User: The target is an anti-sigma factor antagonist: MEEQRSDRFAVTVSVGDRAVDVRAVGEVDIATVGTLRAALWSAPARPVLRLHLAGVRLLSAAGVRAVVAAHLRIRAQGGELVLVEPTPTVLRVLRATGLHRVVPITGADPTQAIGGGIAGRQRPEQPGDLPVALVA

The starting design is a nanobody, numbered sequentially rather than by an antibody scheme: EVQLVESGGGLVQPGGSLTLSCAASGSIRSIDVMAWYRQAPGKKRELVAGIDIGGNAVYADSVKGRFTISRDNAKNSVYLQMNSLRAEDTAVYYCAVFAESDGLSLHWGQGTLVTVSS

Backbone model:
């Protein structure tokens, strides 16, 4: 009997002049993270690398470690890693690990967590941003 | 919980040297990455240097050849040797560790000020 394995994870890379778009779909865990890591490491340097997470259902600790490693490498090269449209499950992981404080996240609606959201607040505290009044 | 204690900041003349230290303590199972970030007035916090558990280091282009990051895994400590300091190195320097404790997460120190001025 033929064994069929589902592809639990896939990555697509699109290279532009100013950005690389890496689109991830499926589950990122210890068995699949190698595919994500390879795509992130082989991407040519651009001012921005956008990692699209809208199709990512699971981001394990192994996946978070891969994102941190990519962030450090890309920042050292003068670029920026941006996480785009994380699912609610993935966004919770990014917030719980604190990665949201060092890696920009776009396309996530903060008000989806619980109504009200950020209206009336200037900005959430982020380690990359200093309040002007506290800078000596 | 994980506590970070930074030291070594201060006032130094251009061309001078400083060594920053950061020690992590508390309930720590492992530390994947240790890093130094800095933030100058009116600028975004930027990575200065990072080092993984295997000792592989990365550096911002602006500090390559002048700064050296190292870690002592037995002491859960990270160091930044800063040589040939320039006025543009003036910033608050933050220790950051990505560590497994009660879960995998990023932890920050309170920052130490480095001022390079004659």
């Amino acid at each position: 009997m033929e064994e069929q394995r589902s592809d639990r994870f896939a990555v697509t890379v699109s290279v532009g002049d100013r950005a690389v778009d890496v689109r991830a779909v499926g589950e990122v865990d210890i068995a699949t993270v190698g595919t994500l890591r390879a795509a992130l490491w082989s991407a040519p340097a651009r001012p921005v690398l956008r990692l699209h997470l809208a199709g990512v259902r699971l981001l394990s600790a192994a996946g978070v470690r891969a994102v941190v490693a990519a962030h450090l490498r890309i920042r050292a090269q003068g670029g920026e890693l941006v996480l785009v449209e994380p699912t609610p499950t993935v966004l919770r992981v990014l917030r719980a690990t604190g990665l949201h404080r060092v890696v920009p996240i776009t396309g996530a609606d903060p008000t989806q967590a619980i109504g009200g959201g950020i209206a009336g607040r200037q900005r959430p505290e982020q380690p990359g941003d200093l309040p002007v009044a506290l800078v000596a | 919980e994980v506590q970070l204690v930074e030291s070594g900041g201060g006032l130094v003349q251009p061309g001078g040297s400083l060594t920053l230290s950061c020690a992590a303590s508390g309930s720590i199972r492992s530390i994947d990455v240790m890093a130094w970030y800095r933030q100058a007035p009116g600028k975004k916090r930027e990575l200065v240097a990072g080092i993984d558990i295997g000792g592989n280091a990365v550096y911002a282009d602006s500090v390559k050849g002048r700064f050296t990051i190292s870690r002592d895994n037995a002491k859960n400590s990270v160091y930044l040797q800063m040589n040939s300091l320039r006025a543009e190195d003036t910033a608050v320097y933050y220790c950051a560790v990505f560590a497994e404790s009660d879960g995998l997460s990023l932890h920050w120190g309170q920052g130490t000020l480095v001022t390079v001025s004659s």

How does it sit on the target?

Model: It lies against a mostly helical surface. In CDR3, Phe98 and Leu104 cover a patch around target Val64 and Val68, while Leu106 forms a backbone-to-backbone hydrogen bond with target Thr97. Binder Val33, Leu47 and Val58 gather around target Leu72, and binder Asp32 and Glu100 form salt bridges with target Arg65. From the framework, Tyr37 hydrogen-bonds to target His71 and Trp108 rests against target Val102. All structures and binding changes here are computed, not measured.

User: We begin with binder serine 101 to glycine, at a CDR3 position with no lasting target contact. How would you describe its impact on binding?

Model: Positive, according to the prediction, so this becomes the reference, the design that later mutations build on. Gly101 makes no lasting contact either, but the binder shifts. Contacts don't explain the gain; glycine may let the loop bend more comfortably.

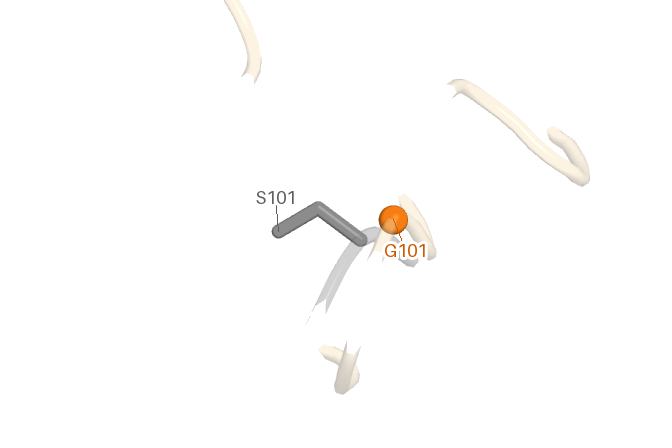
Serine 101 to glycine, with old side chains gray, new ones orange and target residues blue, though none is near enough to draw here. Here and below, any dashes link polar atoms that lie close in one sampled model; the text follows the consensus of the predictions, so the two can differ.

User: Next come valine 58 to tyrosine in CDR2 and leucine 106 to histidine in CDR3. Val58 touches target Leu72 and Ala76; Leu106 bonds to target Thr97 and touches its Gly98 and Val102. What is the expected affinity change?

Model: A decrease, so the reference stands. Both positions keep their partners, while Tyr58 adds target Arg73, and His106 adds target Leu99 and a further hydrogen bond to the Thr97 backbone. As the binder moves, its Leu47 meets target Leu72 and its Lys64 bonds to the backbone of target Ala76. Crowding at 58 or burial of a polar histidine could outweigh these additions, but the effects can't be separated.

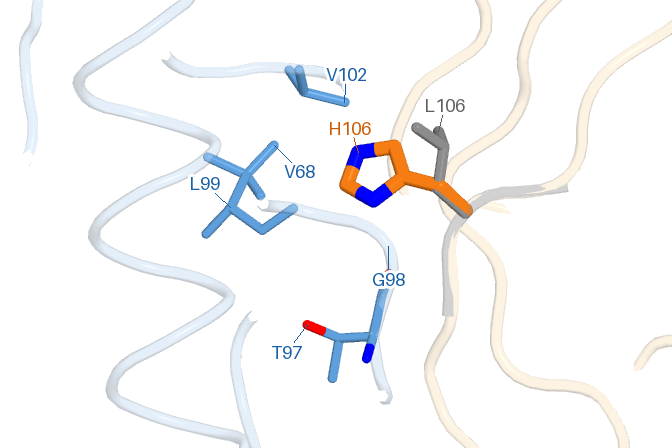
Leucine 106 to histidine, with target Val68, Thr97, Gly98, Leu99 and Val102.

User: Does valine 58 to leucine alone, beside target Leu72 and Ala76, make this a better binder?

Model: No, it is predicted to be a worse one. Leu58 touches the same residues, and the binder shifts. The longer side chain probably fits less well where valine already reaches, so Val58 stays.

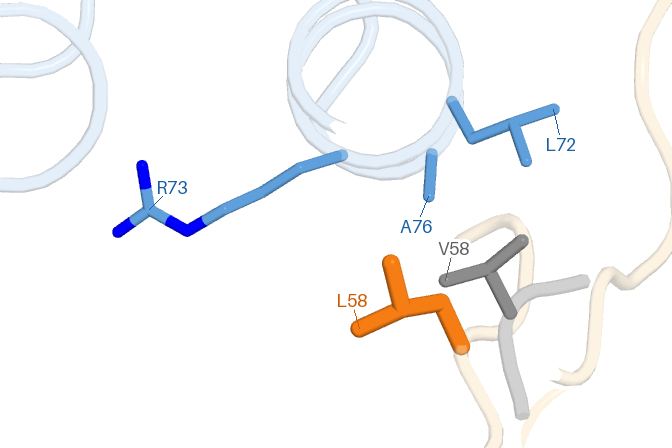
Valine 58 to leucine, with target Leu72, Arg73 and Ala76.

User: This round pairs phenylalanine 98 to leucine with leucine 106 to phenylalanine. In the reference, Phe98 touches target Val64, Val68 and Leu99, and Leu106 meets target Thr97, Gly98 and Val102. Which binds more tightly, variant or reference?

Model: The variant, as modelled, and it becomes the new reference. Leu98 lies against target Arg65 and Val68, and Phe106 keeps the backbone bond to target Thr97 and the contact with Val102. The binder resettles: its Tyr37 leaves target Val102 to bond with His71, and its Leu47 meets target Leu72 and Ala76. Moving the aromatic bulk along CDR3 may seat the framework better, though this round alone can't apportion the credit.

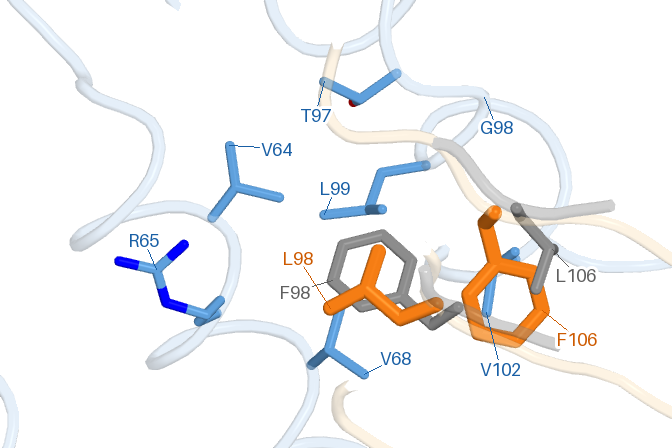
Phenylalanine 98 to leucine and leucine 106 to phenylalanine, with target residues including Val64, Arg65, Val68, Thr97 and Val102.

User: Ile53 in CDR2 has no stable target contact. In what direction, if any, would isoleucine 53 to serine move binding?

Model: It is predicted to stay put, and the reference is unchanged. The pose moves, but Ser53 also stays clear of the target, which probably explains why losing the hydrophobic side chain matters little.

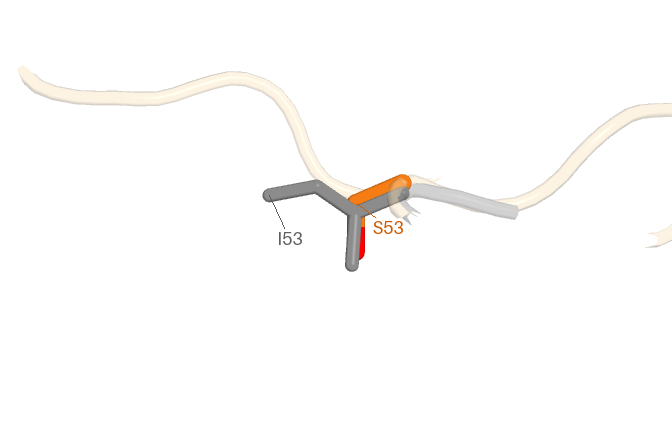
Isoleucine 53 to serine, with no target residue near enough to show.

User: In CDR3, Leu98 touches target Arg65 and Val68, and Glu100 now only grazes Arg65. What impact would leucine 98 to valine plus glutamate 100 to tyrosine have?

Model: A strongly negative one, the prediction says, so neither is kept. The variant can't be placed reliably on the target, leaving no contacts to interpret. Valine may be too short or tyrosine too bulky, but both ideas are guesses.

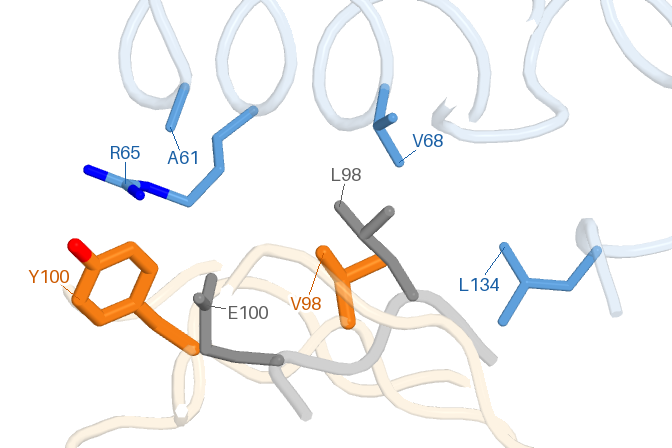
Leucine 98 to valine and glutamate 100 to tyrosine, with target Ala61, Arg65, Val68 and Leu134.

User: What affinity change is expected from valine 58 to tryptophan, where valine meets target Leu72 and Ala76?

Model: A large predicted decrease, so Val58 remains. Trp58 keeps both partners and reaches target Arg73, with the binder displaced. Every larger residue tried here belongs to a poorer variant, suggesting little spare room against this helix.

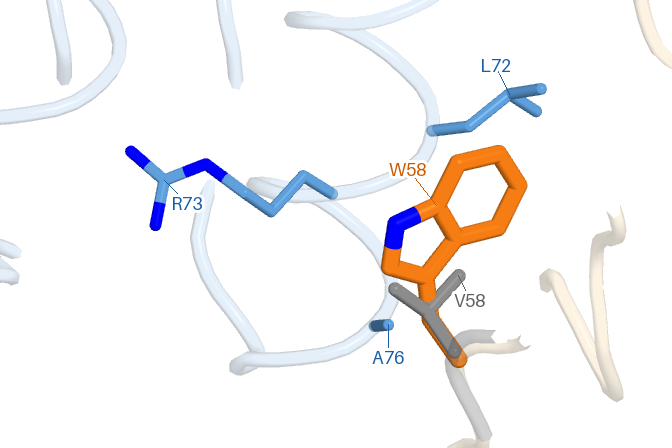
Valine 58 to tryptophan, with target Leu72, Arg73 and Ala76.

User: Ser105 in CDR3 rests against target Thr97. Does serine 105 to asparagine make a better binder?

Model: No, a worse one by the prediction, and serine stays. Asn105 trades that contact for a hydrogen bond to the backbone of target Ala96. The bond may not repay the lost packing and the cost of stripping water from the amide.

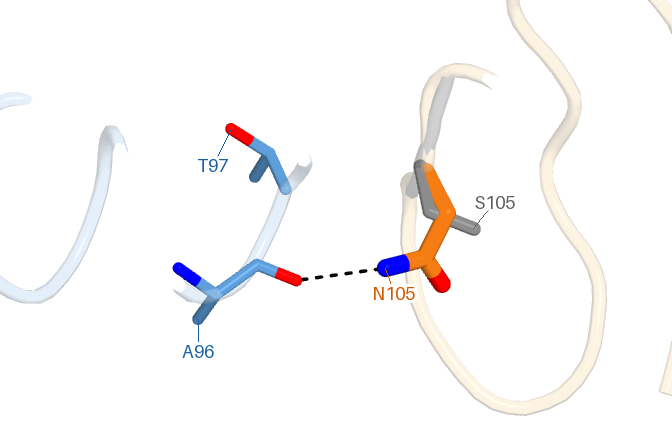
Serine 105 to asparagine, with target Ala96 and Thr97.

User: Leucine 98 to phenylalanine restores the original residue where leucine touches target Arg65 and Val68. Which binds more tightly, this or the reference?

Model: The reference does, as computed, so Leu98 is kept. Phe98 adds target Val64 to those contacts, the pose changes, and binder Phe106 picks up target Leu99. This isolates position 98: with Phe106 present, leucine is favored, perhaps because the rigid ring fits less easily against the helix.

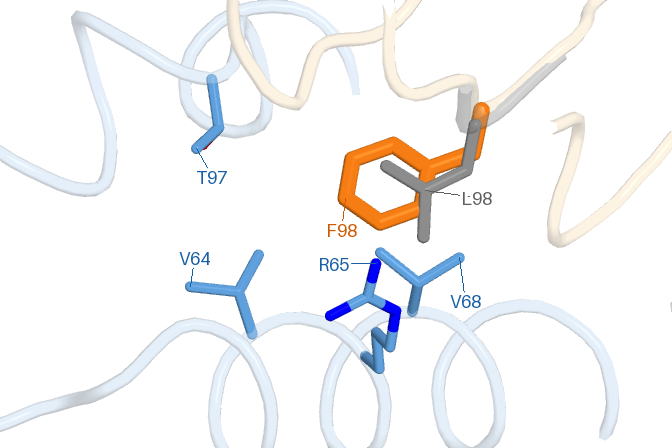
Leucine 98 to phenylalanine, with target Val64, Arg65, Val68 and Thr97.

User: Val33 in CDR1 touches target Leu72. Which way, if any, would valine 33 to isoleucine move binding?

Model: Neither way in the prediction, so valine stays. Ile33 reaches target Val68 and Ala69 as well as Leu72, and the binder adjusts. That adjustment may offset whatever the extra packing offers.

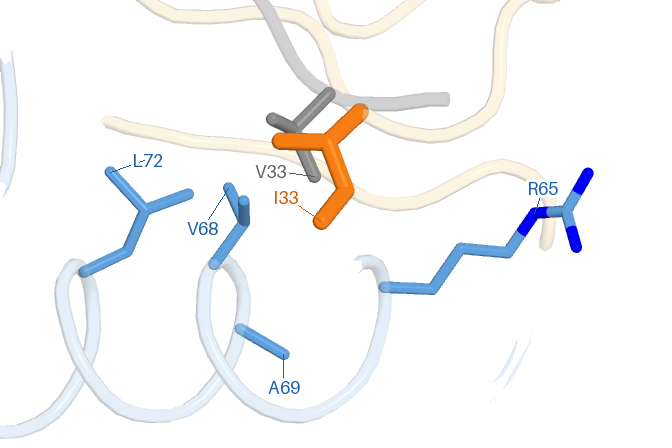
Valine 33 to isoleucine, with target Arg65, Val68, Ala69 and Leu72.

User: Asp32 in CDR1 now lies against target Arg65 without a salt bridge. How would you describe the impact of aspartate 32 to tyrosine?

Model: Negligible, as modelled, and it isn't carried forward. Tyr32 also lies against Arg65, and a shift brings binder Val33 onto target Val68. The negative charge appears dispensable here.

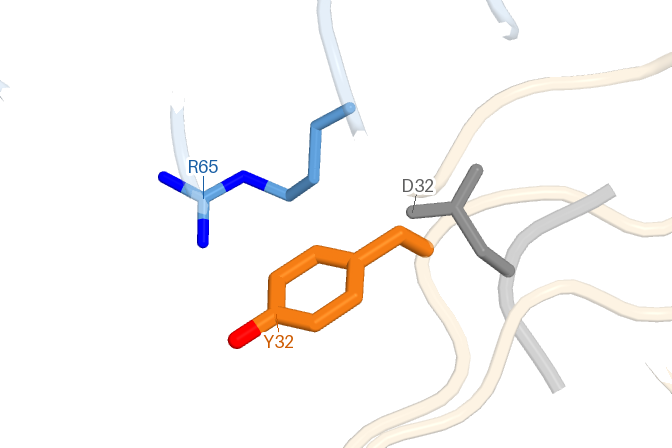
Aspartate 32 to tyrosine, with target Arg65.

User: Take aspartate 32 to tryptophan with leucine 98 to glutamate. Both old residues touch target Arg65, and Leu98 also touches target Val68. What is the expected affinity change?

Model: A steep predicted decrease, so the reference holds. No dependable arrangement of the complex emerges, so contacts can't explain it. Burying a charge beside target Val68 is a plausible cost, but the tryptophan could contribute too.

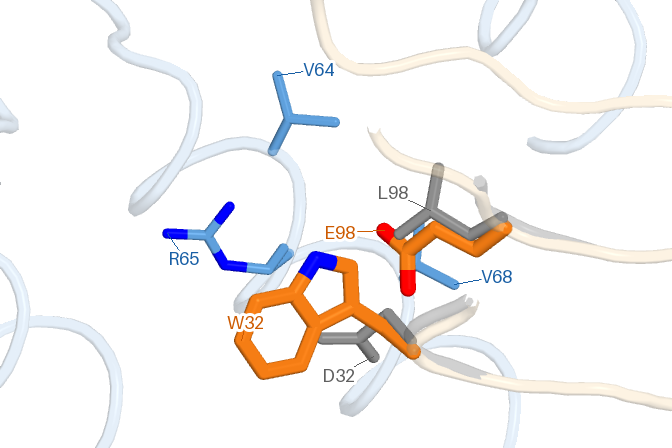
Aspartate 32 to tryptophan and leucine 98 to glutamate, overlaid on the reference pose with target Val64, Arg65 and Val68.

User: Tyr59 in CDR2 just brushes target Ala76. Does tyrosine 59 to phenylalanine improve the binder?

Model: No, it is predicted to be no different, and tyrosine stays. Phe59 has the same glancing contact, so the hydroxyl seems to do little for this interface.

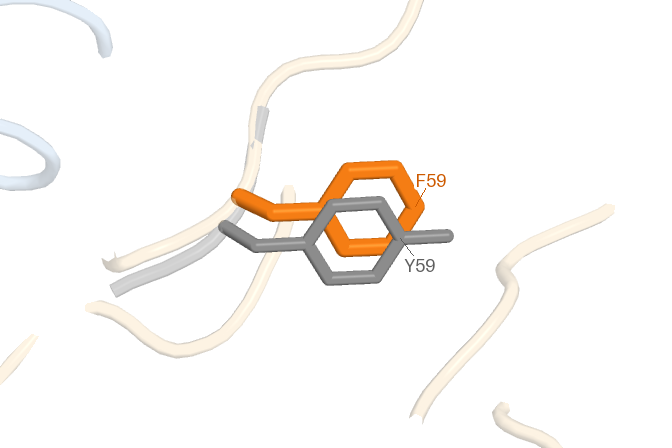
Tyrosine 59 to phenylalanine, with no target residue close enough to draw.

User: Leu104 in CDR3 covers target Ala61, Val64 and Arg65. Compare leucine 104 to tryptophan with the reference: which binds more tightly?

Model: Neither; they look equivalent in the prediction, so leucine remains. In a shifted pose, Trp104 keeps target Ala61 and Arg65 but loses Val64. Its broader surface may make up for that loss.

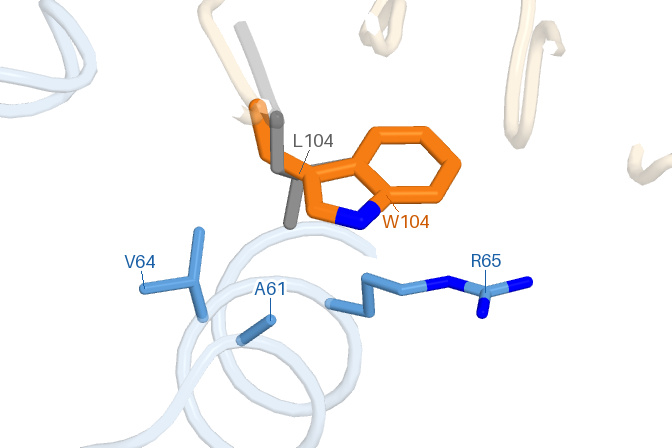
Leucine 104 to tryptophan, with target Ala61, Val64 and Arg65.

User: In what direction, if any, would aspartate 32 to serine move binding, given the aspartate's contact with target Arg65?

Model: Predicted binding stays put, as does the reference. Ser32 still touches Arg65, and binder Val33 gains target Val68. Since serine and tyrosine both serve, this position seems fairly indifferent to size.

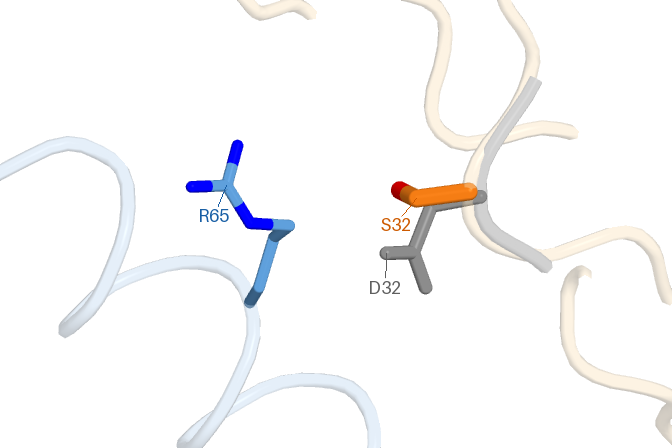
Aspartate 32 to serine, with target Arg65.

User: Glu100 in CDR3 only skims target Arg65. What is the impact of glutamate 100 to proline?

Model: Strongly negative, as computed, so glutamate stays. Pro100 has no lasting target contact, while binder Phe106 gains target Leu99. Losing so faint a contact hardly explains the drop. More likely, proline's restricted backbone and missing amide hydrogen disturb the loop.

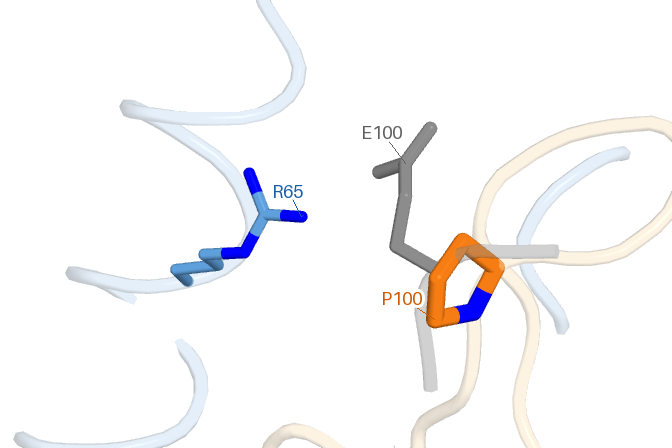
Glutamate 100 to proline, with target Arg65.

User: Which design comes out best overall?

Model: The one carrying serine 101 to glycine, phenylalanine 98 to leucine and leucine 106 to phenylalanine. It is predicted to bind far better than the start, with a confidently modelled interface.

Its sequence is: EVQLVESGGGLVQPGGSLTLSCAASGSIRSIDVMAWYRQAPGKKRELVAGIDIGGNAVYADSVKGRFTISRDNAKNSVYLQMNSLRAEDTAVYYCAVLAEGDGLSFHWGQGTLVTVSS

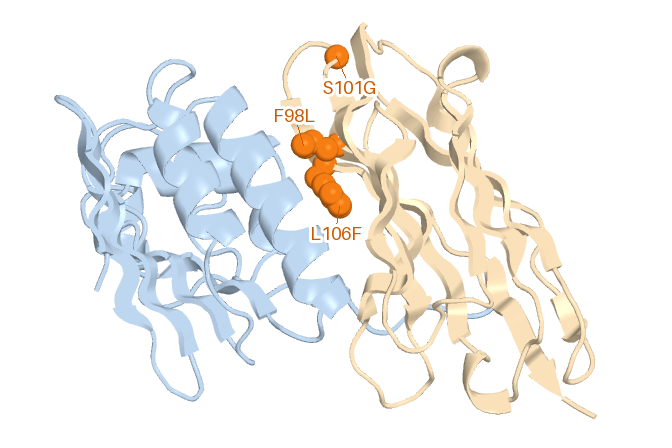
The whole final complex, with the target pale blue, the binder pale orange and side chains that differ from the start as orange spheres.

User: So what does this target want from a binder?

Model: The predictions favor hydrophobic side chains sized to fit its helices. In CDR3, that means leucine at 98 against target Arg65 and Val68, and leucine or tryptophan at 104 by target Ala61. Small Ser105 suits target Thr97, and Phe106, favored together with Leu98, bonds to that threonine's backbone and covers target Val102. Glycine at binder position 101 helps, probably through loop shape.

Around target Leu72, they favor compact valine at binder position 58 and accept valine or isoleucine at 33. The framework also takes part, though no round tests it: Leu47 meets target Leu72, Arg75 and Ala76, Tyr37 bonds to target His71, Trp108 touches target Val102, and Arg45 and Tyr94 reach the target loop at Leu130.

Binder positions 32, 53 and 59 tolerate the single mutations tried, without gain. The predictions argue against extra bulk at 58, phenylalanine at 98, asparagine at 105 and proline at 100. Valine and glutamate at 98 are suspect too, though seen only in paired mutations. Several poorer variants gain contacts, so fit appears to matter more than how much of the target a side chain reaches.